The target is the ATP synthase epsilon chain from Clostridia.

Target sequence: MTKVGVFVNSFNLKIVTLDGIEYEGDALSVVARTTSGDVCILKNHANYVAPIEVGKIKIKETDKEKVGACAGGFISVLNNNVRIVATTFEFSEDIDTDRANKAKIKAEKRLLEDKNSKMAEIKLKKALLRLEVSQKK

Starting antibody, heavy and light variable domains: VH: EVQLVESGGGLVQPGGSLRLSCAASGFTISDYFIHWVRQAPGKGLEWIGEIQSYDGKANVHEKFKDRFTISVDKAKNSAYLQMNSLRAEDTAVYYCTRFDTGPGGGYYFEVWGQGTLVTVSS VL: DIQLTQSPSSLSASVGDRVTITCRASESIKIFDLNLLQWYQQKPGKAPKLLIYAASSLQSGVPSRFSGSGSGTDFTLTISSLQPEDFATYYCQQQYIGYTFGQGTKLEIK

Structure prediction before any mutation:
């Protein structure tokens, strides 16, 4: 069977923020949201750089899947080394759900007062993302 | 214009050795993984292994790892398959192929050589 | 290794027929929403040619009569209206763990 694969198709993934390294390890895949939709990186992906929007980062490891909320940044693939530089990044288990819900309500109120507020729209998107990610296992 | 050309196949006796070459043109081999795949006469495709041409790290299937070695020479823009202790069941057409990515997250073998025949017979 | 079993091993069909070929993986070859399954066509004396990647995405330059479907462990290649040039052997291939090809399905036009 394939459980003890001699050829685990993995690559090194590092996620960094201004606070330092948020993740470093071997992954089978990472999914990030770009302006063109989700991109799925596997071993052997061509060299690539793209901005990442507010969205989920999904990581598949040999034994488990991990999900985090990313508030924007960049993803790069260089010679089979994958790095994400994120403005902020939180794994699902680290998200304060009450705080995210309060941020959602606040952003919704601002949008009712000014439907063209770009800042409120961005904050709502971030809050909705954090709520969604916090509910994932 | 993008091409892979295998060479070095031929007739070899059981227990012998043979080195296959995979010459790349139209692209720089160090930007890609090169894989080896074989096909015995009238049979299906069998993956042998891969090499990351940039750093020379190779992974060879467990079935072959004690007899087959994959290497790359960036200066010659070529990859190689060294086969030792050959057996009759190693008789096959040997292909090299470039692993490619495409738009929308495609991962596949796009560029193949024409193959080189290895015959292992007394 | 992940085993890929194709059905049927061979079949004969007439020009214009709808043809289906199945590929079953011994375990799921899906990561998130991505099925790591390709289909290749191989004609005698030639190298394989990519038809479908990611189970259902048609490669550039491949006729639209070819389509792929399925998810997880069960996959299907369909040719909606068989043409004489579709006489070939078809292989599925996975890359979830290692690289494995199915045993092939020989399609004869008749």
């Amino acid at each position: 069977m394939t459980k003890v694969g001699v050829f685990v198709n993995s690559f090194n993934l590092k996620i960094v923020t201004l606070d330092g390294i948020e993740y470093e390890g071997d992954a089978l895949s990472v999914v990030a949201r770009t302006t063109s939709g989700d991109v799925c990186i596997l071993k052997n992906h061509a060299n690539y750089v793209a901005p990442i929007e507010v969205g989920k980062i999904k990581i598949k490891e040999t034994d488990k899947e991990k999900v985090g909320a990313c508030a924007g940044g960049f993803i790069s693939v260089l010679n089979n080394n994958v790095r994400i530089v994120a403005t902020t990044f939180e794994f699902s288990e680290d998200i304060d759900t009450d705080r995210a819900n309060k941020a959602k309500i606040k952003a919704e109120k601002r949008l009712l007062e000014d439907k063209n507020s770009k800042m409120a729209e961005i904050k709502l998107k971030k809050a909705l993302l954090r709520l969604e990610v916090s509910q994932k296992k | 214009e993008v091409q892979l050309v295998e060479s070095g196949g031929g007739l070899v006796q059981p227990g012998g050795s043979l080195r296959l070459s995979c010459a790349a043109s139209g692209f720089t081999i160090s930007d890609y993984f090169i894989h080896w795949v074989r096909q015995a006469p009238g049979k299906g495709l069998e993956w042998i292994g891969e090499i990351q041409s940039y750093d020379g790290k190779a992974n060879v299937h467990e079935k072959f790892k004690d007899r087959f070695t994959i290497s790359v020479d960036k200066a010659k823009n070529s990859a190689y398959l060294q086969m030792n202790s050959l057996r009759a069941e190693d008789t096959a057409v040997y292909y090299c192929t470039r692993f490619d990515t495409g738009p929308g997250g495609g991962y596949y073998f796009e560029v193949w050589g024409q193959g080189t025949l290895v015959t292992v017979s007394s | 290794d992940i085993q890929l079993t194709q059905s049927p091993s061979s079949l004969s069909a007439s020009v214009g027929d709808r043809v289906t070929i199945t590929c079953r993986a011994s375990e799921s070859i899906k990561i998130f929403d991505l099925n790591l399954l390709q289909w290749y066509q191989q004609k005698p004396g030639k190298a394989p040619k990519l038809l479908i990647y990611a189970a259902s995405s048609l490669q550039s330059g491949v006729p639209s009569r070819f389509s792929g479907s399925g998810s997880g462990t069960d996959f299907t290649l369909t040719i909606s209206s068989l043409q004489p040039e579709d006489f070939a052997t078809y292989y599925c291939q996975q890359q979830y763990i290692g690289y494995t090809f199915g045993q092939g399905t020989k399609l004869e036009i008749k």

The structures here are models, and every change in binding is a prediction, not a measurement.

The first mutant carries heavy T101S, in CDR-H3, with residues numbered sequentially along each chain. The binder with T101S is predicted to outbind the starting design. Thr101 packs on the target's His45 and its side chain hydrogen-bonds to the backbone of Ala46. Ser101 keeps both contacts and adds a hydrogen bond to the backbone of Asn44. Serine is smaller but still has a hydroxyl, which probably lets it fit more closely against this loop. T101S is carried forward and becomes the parent.

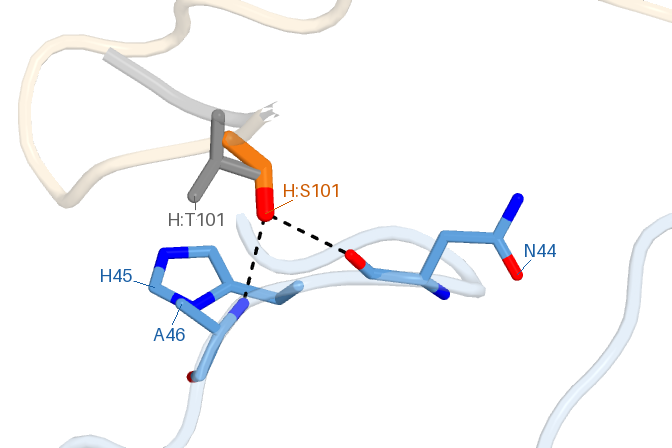
Close-up of heavy T101S with the target's Asn44, His45 and Ala46; the old side chain is gray, the new one orange and the target blue. Each close-up shows one of several predicted models, with close polar atoms joined by dashes; the text counts only contacts that most of the models share.

Next comes heavy F33D, in CDR-H1. I'd call F33D a loser for binding the target, by a large predicted margin. In the parent, Phe33 packs on the target's Lys43, Asn44 and Asn80. With Asp33 the model finds no reliable way to dock the two proteins, so there are no new contacts to read. The likely problem is the loss of a broad aromatic surface, which a small charged side chain can't replace. The parent stays.

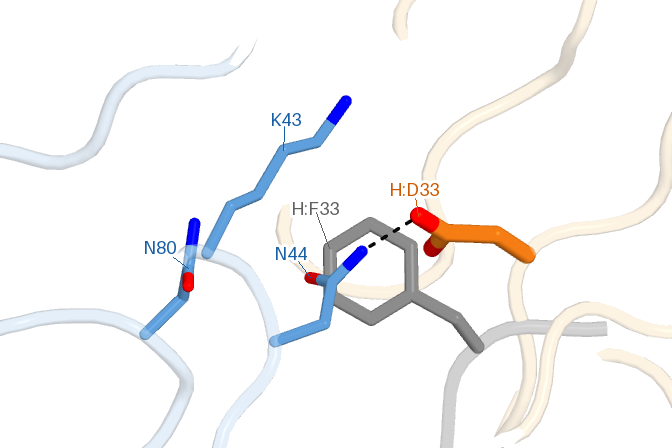
Close-up of heavy F33D with the target's Lys43, Asn44 and Asn80.

The third mutant pairs heavy F33W with heavy Q52N, in CDR-H2. Under F33W and Q52N, predicted affinity for the target holds steady. Trp33 packs on the same Lys43, Asn44 and Asn80 as Phe33, which suggests that a flat aromatic is what matters here. Gln52 hydrogen-bonds to the backbone of the target's Asn79, whereas the shorter Asn52 makes only slight contact with Asn79 and Asn80. The pair isn't adopted.

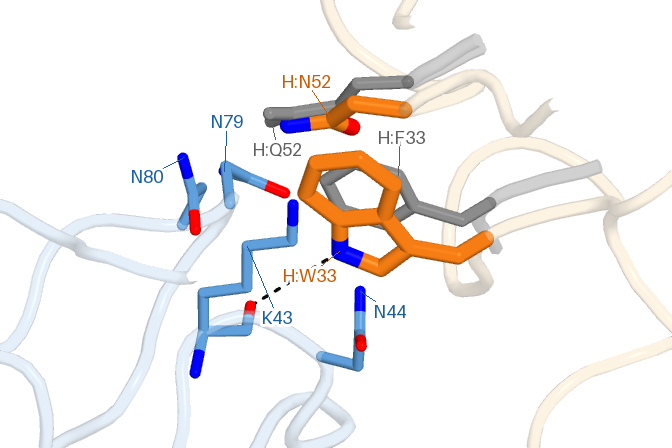
Close-up of heavy F33W and Q52N with the target's Lys43, Asn44, Asn79 and Asn80.

Light I97P falls in CDR-L3. Once the I97P variant is considered, binding of the binder to the target is expected to decrease relative to the parent. Position 97 still packs on the target's Val6, so the loss shows up nearby: light Gly98 gives up its backbone pairing with Phe7, and heavy Trp47 no longer packs on Phe7. Proline is rigid, and it may well shift the loop's backbone. The parent stays.

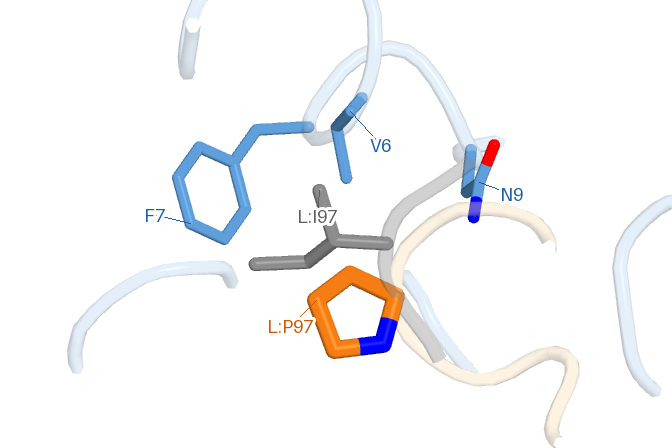
Close-up of light I97P with the target's Val6, Phe7 and Asn9.

Four mutations come together next: heavy Q52S, S101D and Y107F, the last two in CDR-H3, and light L36S in CDR-L1. The binder with all four is predicted to underperform the parent by a wide margin, and its docking can't be trusted. In the parent, Gln52 bonds to the backbone of Asn79 and Ser101 to that of Asn44 and Ala46. Tyr107 bonds to the backbone of Cys40 and Leu42 and packs on Leu42 and His45, while light Leu36 also packs on Leu42. Phe107 has no hydroxyl for those bonds, a plausible contributor, but nothing here separates the four. None is kept.

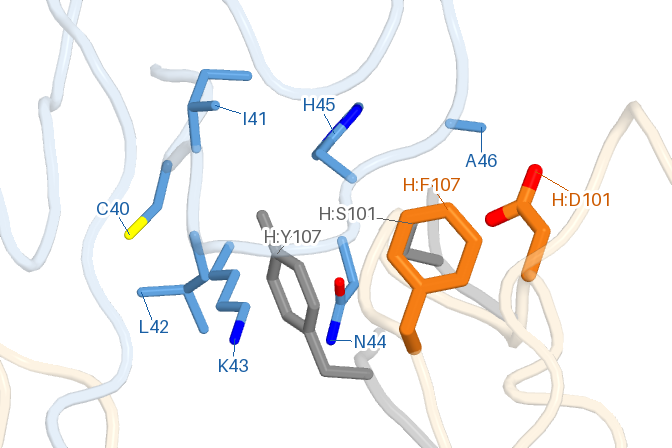
Close-up of heavy Y107F and S101D with the target's residues from Cys40 to Ala46.

Another four-part mutant combines heavy F33P, Q52N and Y107W with light L36V. I'd call this combination a loser for binding the target, again with a large predicted drop and no dependable docking. Pro33 lacks the aromatic face that Phe33 lays on Lys43, Asn44 and Asn80, and that may be part of the trouble. Tyr107 and Leu36 also change, so the blame can't be assigned. Q52N looked harmless beside F33W, which makes it a less likely culprit. The parent stays.

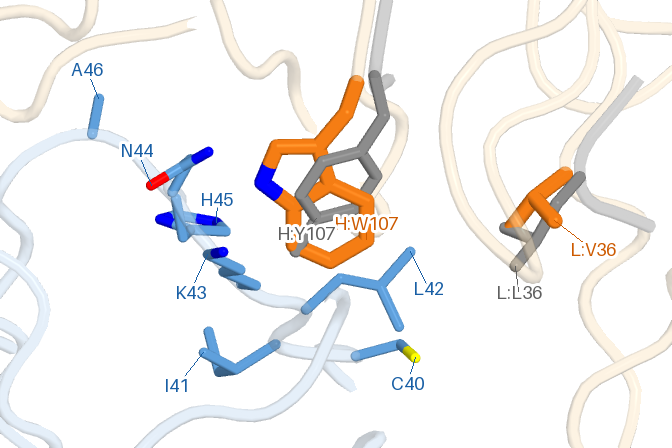
Close-up of heavy Y107W and light L36V with the target's residues from Cys40 to Ala46.

Heavy N59Q sits in CDR-H2. Under N59Q, predicted affinity for the target holds steady. Asn59 hardly meets the target's Lys43 in the parent, while the longer Gln59 reaches Phe7 and packs on it. That extra contact brings no predicted gain, perhaps because a polar side chain gets little from a greasy phenylalanine. N59Q isn't adopted.

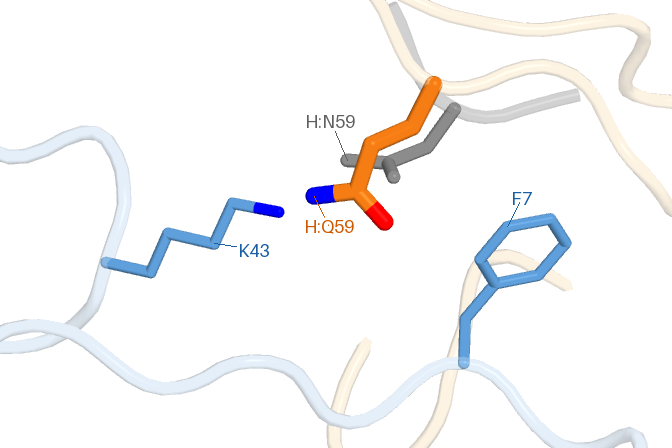
Close-up of heavy N59Q with the target's Phe7 and Lys43.

The next mutant joins heavy H35Y, in CDR-H1, to light I97Q. Once the H35Y and I97Q variant is considered, binding of the binder to the target is expected to increase relative to the parent. His35 only grazes the target's Asn44, whereas Tyr35 hydrogen-bonds to it. Gln97 packs on Val6 just as Ile97 does. The new polar bond is the most visible difference, though the pair is never split. Both mutations are carried into the new parent.

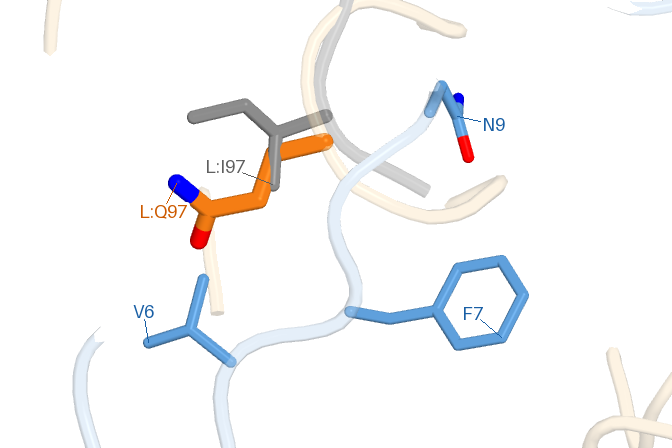
Close-up of light I97Q with the target's Val6, Phe7 and Asn9.

Light G98H is in CDR-L3. The binder with G98H is predicted to fall far short of the parent. Gly98 pairs backbone to backbone with the target's Phe7 and also bonds to Asn9 through its backbone. His98 keeps the Asn9 bond and packs on Val8, but the Phe7 pairing goes, and heavy Trp47, Glu50 and Asn59 all lose their packing on Phe7. Histidine is much bulkier than glycine and probably crowds this edge. The parent stays.

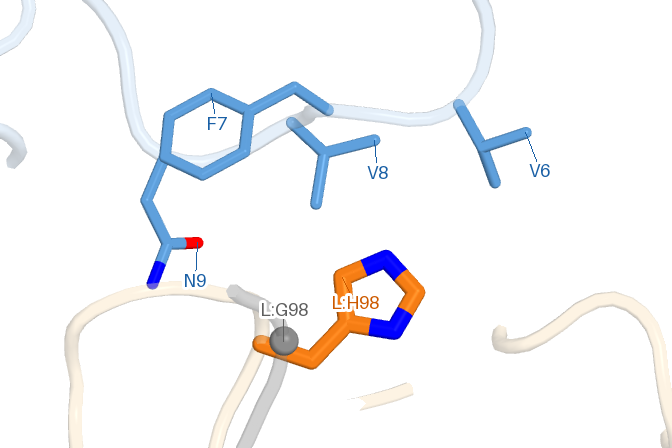
Close-up of light G98H with the target's Val6, Phe7, Val8 and Asn9.

Light L34F, in CDR-L1, arrives with light Q95Y, in CDR-L3. I'd call L34F with Q95Y neutral for binding the target, as predicted. Phe34 packs on Val31 and Cys40 where Leu34 packs on Leu42. Tyr95 keeps the backbone bond to Asn9, packs on Leu42 and bonds to the backbone of Lys43. Elsewhere heavy Phe33 loses its packing on Lys43 and heavy Ser101 its bond to Asn44, so gains and losses may simply cancel. The pair isn't adopted.

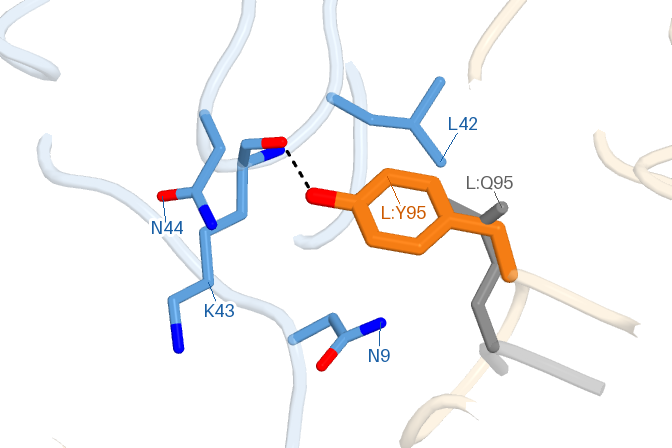
Close-up of light Q95Y with the target's Asn9, Leu42, Lys43 and Asn44.

Heavy E50Q, N59L and S101Q are then combined with light I31D, in CDR-L1. Under these four mutations, predicted affinity for the target goes down sharply, and the docking is unreliable. Glu50 forms a salt bridge with the target's Lys43, which neutral Gln50 can't do. Light Ile31 packs on Leu28 and Lys60, and Asp31 would put a charge beside that leucine. Either could contribute, as could the changes at 59 and 101. The parent stays.

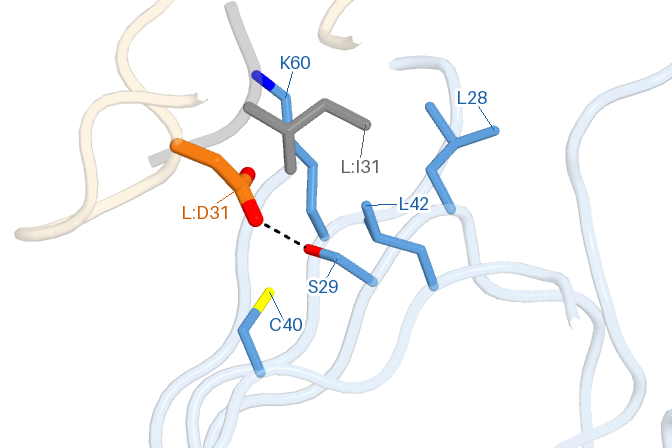
Close-up of light I31D with the target's Leu28, Ser29, Cys40, Leu42 and Lys60.

Light Q97T returns to CDR-L3. Once the Q97T variant is considered, binding of the binder to the target is expected to stay level with the parent. Gln97 packs on Val6, while Thr97 makes only faint contact with Phe7 and Asn9. The side chain here seems to contribute little. Q97T isn't adopted.

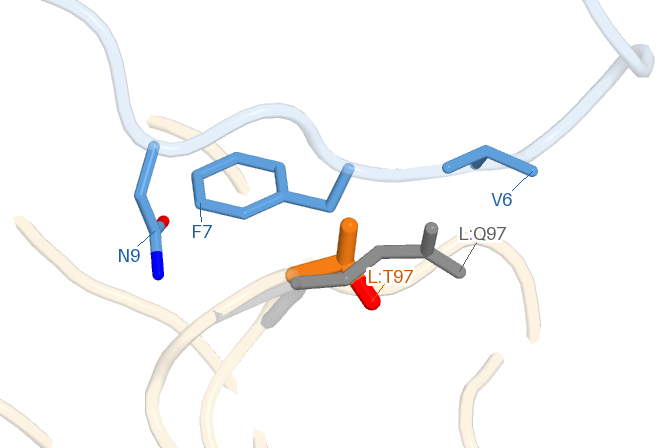
Close-up of light Q97T with the target's Val6, Phe7 and Asn9.

Heavy F33D and Y35K now appear with light L36N and Y96H. The binder with these four is predicted to underperform the parent badly, without a dependable docked model. F33D was already very costly alone in an earlier parent, so it probably accounts for much of the loss. Lys35 replaces the tyrosine that bonds to Asn44, and Asn36 puts a polar group where leucine packs on Leu42, but their separate effects are unknown. None is kept.

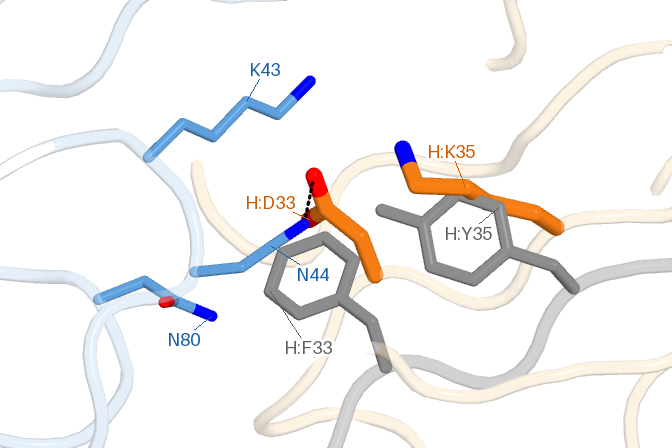
Close-up of heavy F33D and Y35K with the target's Lys43, Asn44 and Asn80.

The next four are heavy Q52N, G102F and E110D, the last two in CDR-H3, and light G98H. I'd call this set a winner for binding the target, on the prediction. Asn52 hydrogen-bonds to Asn79, Phe102 packs on Ala46, and Ser101 gains a backbone bond to His45. His98 keeps its backbone bond to Asn9 but again loses the pairing with Phe7. Position 110 has no steady target contact before or after. G98H alone looked very poor, so its partners may compensate, perhaps through the hydrophobic surface Phe102 adds, but the contacts don't prove it. All four go into the new parent.

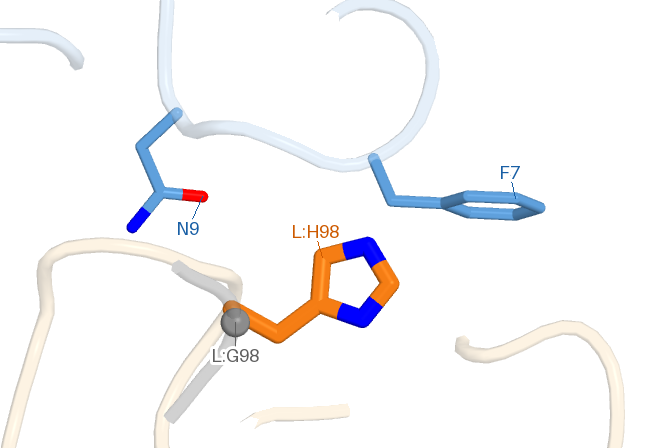
Close-up of light G98H with the target's Phe7 and Asn9.

Light Q97N tests CDR-L3 once more. Under Q97N, predicted affinity for the target holds steady. Gln97 now packs on Phe7 and Val8, and the shorter Asn97 keeps only Phe7. Losing that small contact appears to cost nothing. The parent stays.

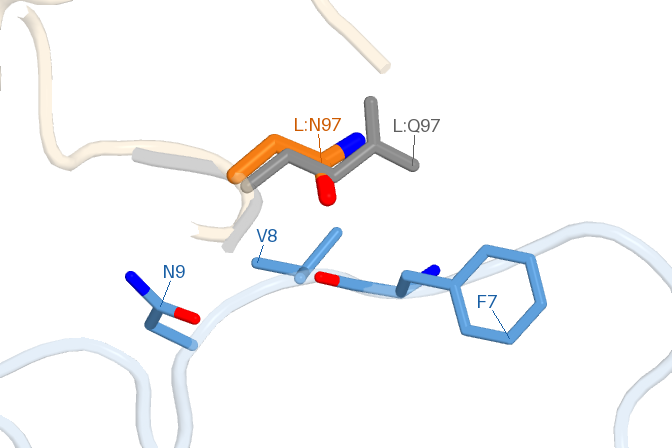
Close-up of light Q97N with the target's Phe7, Val8 and Asn9.

Heavy E50K and P103A, in CDR-H2 and CDR-H3, are joined by light Y96M and Y99D, both in CDR-L3. Once this variant is considered, binding of the binder to the target is expected to decrease greatly relative to the parent, with no trustworthy docking. Glu50 and light Tyr99 each bond to Asn44, Pro103 packs on His45 and Tyr48, and light Tyr96 packs on Val8 and Leu28. Lys50 would bring a positive charge near the target's Lys43, a likely penalty, though not one that can be isolated. None is kept.

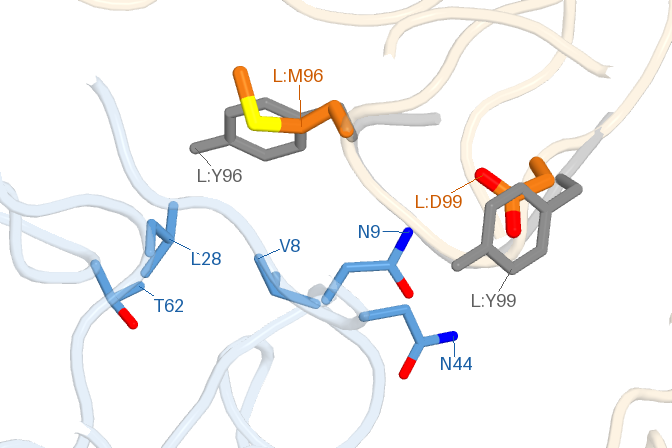
Close-up of light Y96M and Y99D, laid onto the earlier design's pose, with the target's Val8, Asn9, Leu28, Asn44 and Thr62.

The last mutant has light L36F, in CDR-L1, and light Q95S, in CDR-L3. The binder with L36F and Q95S is predicted to underperform the parent by a large margin. Phe36 packs on Cys40 and Leu42, more than Leu36 manages, but Ser95 loses the backbone bond to Asn9. Light Ile31 also drops its packing on Leu28 and Lys60, and Phe32 its packing on Ile59. The bulkier Phe36 may disturb its neighbors, though the pair isn't separated. The parent stays.

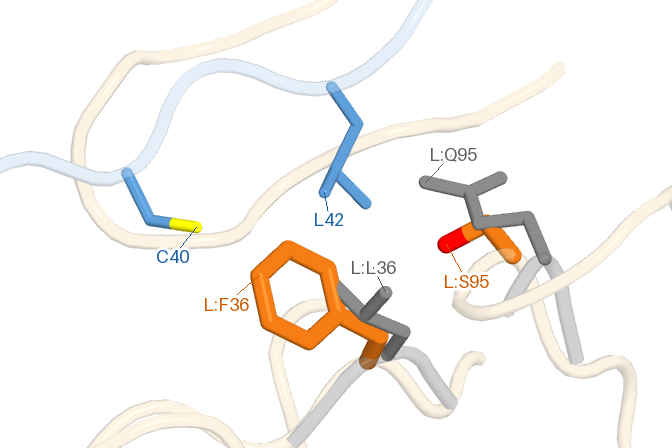
Close-up of light L36F and Q95S, with the old binder laid onto the new pose, and the target's Cys40 and Leu42.

The best design is therefore the parent set by the G102F combination, with heavy H35Y, Q52N, T101S, G102F and E110D and light I97Q and G98H. It is predicted to bind far better than the start.

Final design: VH: EVQLVESGGGLVQPGGSLRLSCAASGFTISDYFIYWVRQAPGKGLEWIGEINSYDGKANVHEKFKDRFTISVDKAKNSAYLQMNSLRAEDTAVYYCTRFDSFPGGGYYFDVWGQGTLVTVSS VL: DIQLTQSPSSLSASVGDRVTITCRASESIKIFDLNLLQWYQQKPGKAPKLLIYAASSLQSGVPSRFSGSGSGTDFTLTISSLQPEDFATYYCQQQYQHYTFGQGTKLEIK

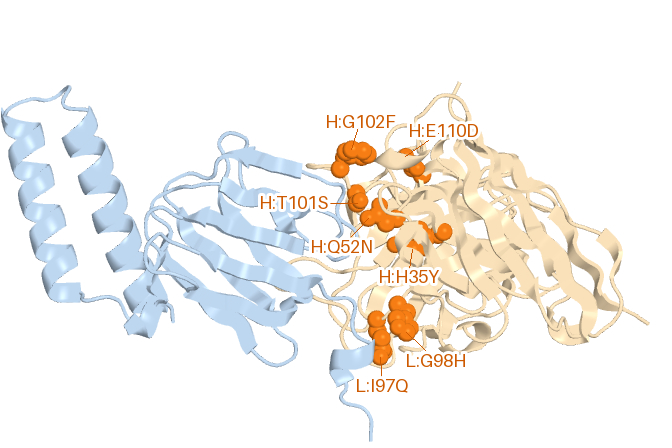
The whole final complex, with the target pale blue, the binder pale orange and the side chains that differ from the start as orange spheres.

What the predictions favor is a binder that grips the target's loop from Leu42 to Asn47 with aromatic and small polar side chains. Heavy 33 should be a flat aromatic: Phe and Trp both serve, Asp is very costly alone, and Pro appears only in a failed combination. Tyr at heavy 35 and Glu at heavy 50 both reach Asn44, and Ser at heavy 101 bonds along the loop's backbone. Tyr at heavy 107 is worth keeping, since Phe and Trp appear only in combinations that fail. Heavy 52 accepts Gln or Asn beside Asn79.

On the light chain, Ile31 and Phe32 cover the patch around Leu28, Val31 and Lys60, which favors hydrophobic side chains. Leu36 is best left alone, as every replacement sits in a failing group, though never by itself. Light 95 should keep its backbone bond to Asn9, which Gln and Tyr do and Ser doesn't. Light 97 tolerates Gln, Thr or Asn but not Pro, and His at light 98 looks acceptable only with the right partners. Above all, avoid putting charge where an aromatic or hydrophobic side chain packs, and avoid a positive charge near Lys43; the first warning is firmest at heavy 33, and the second rests on a combined mutant.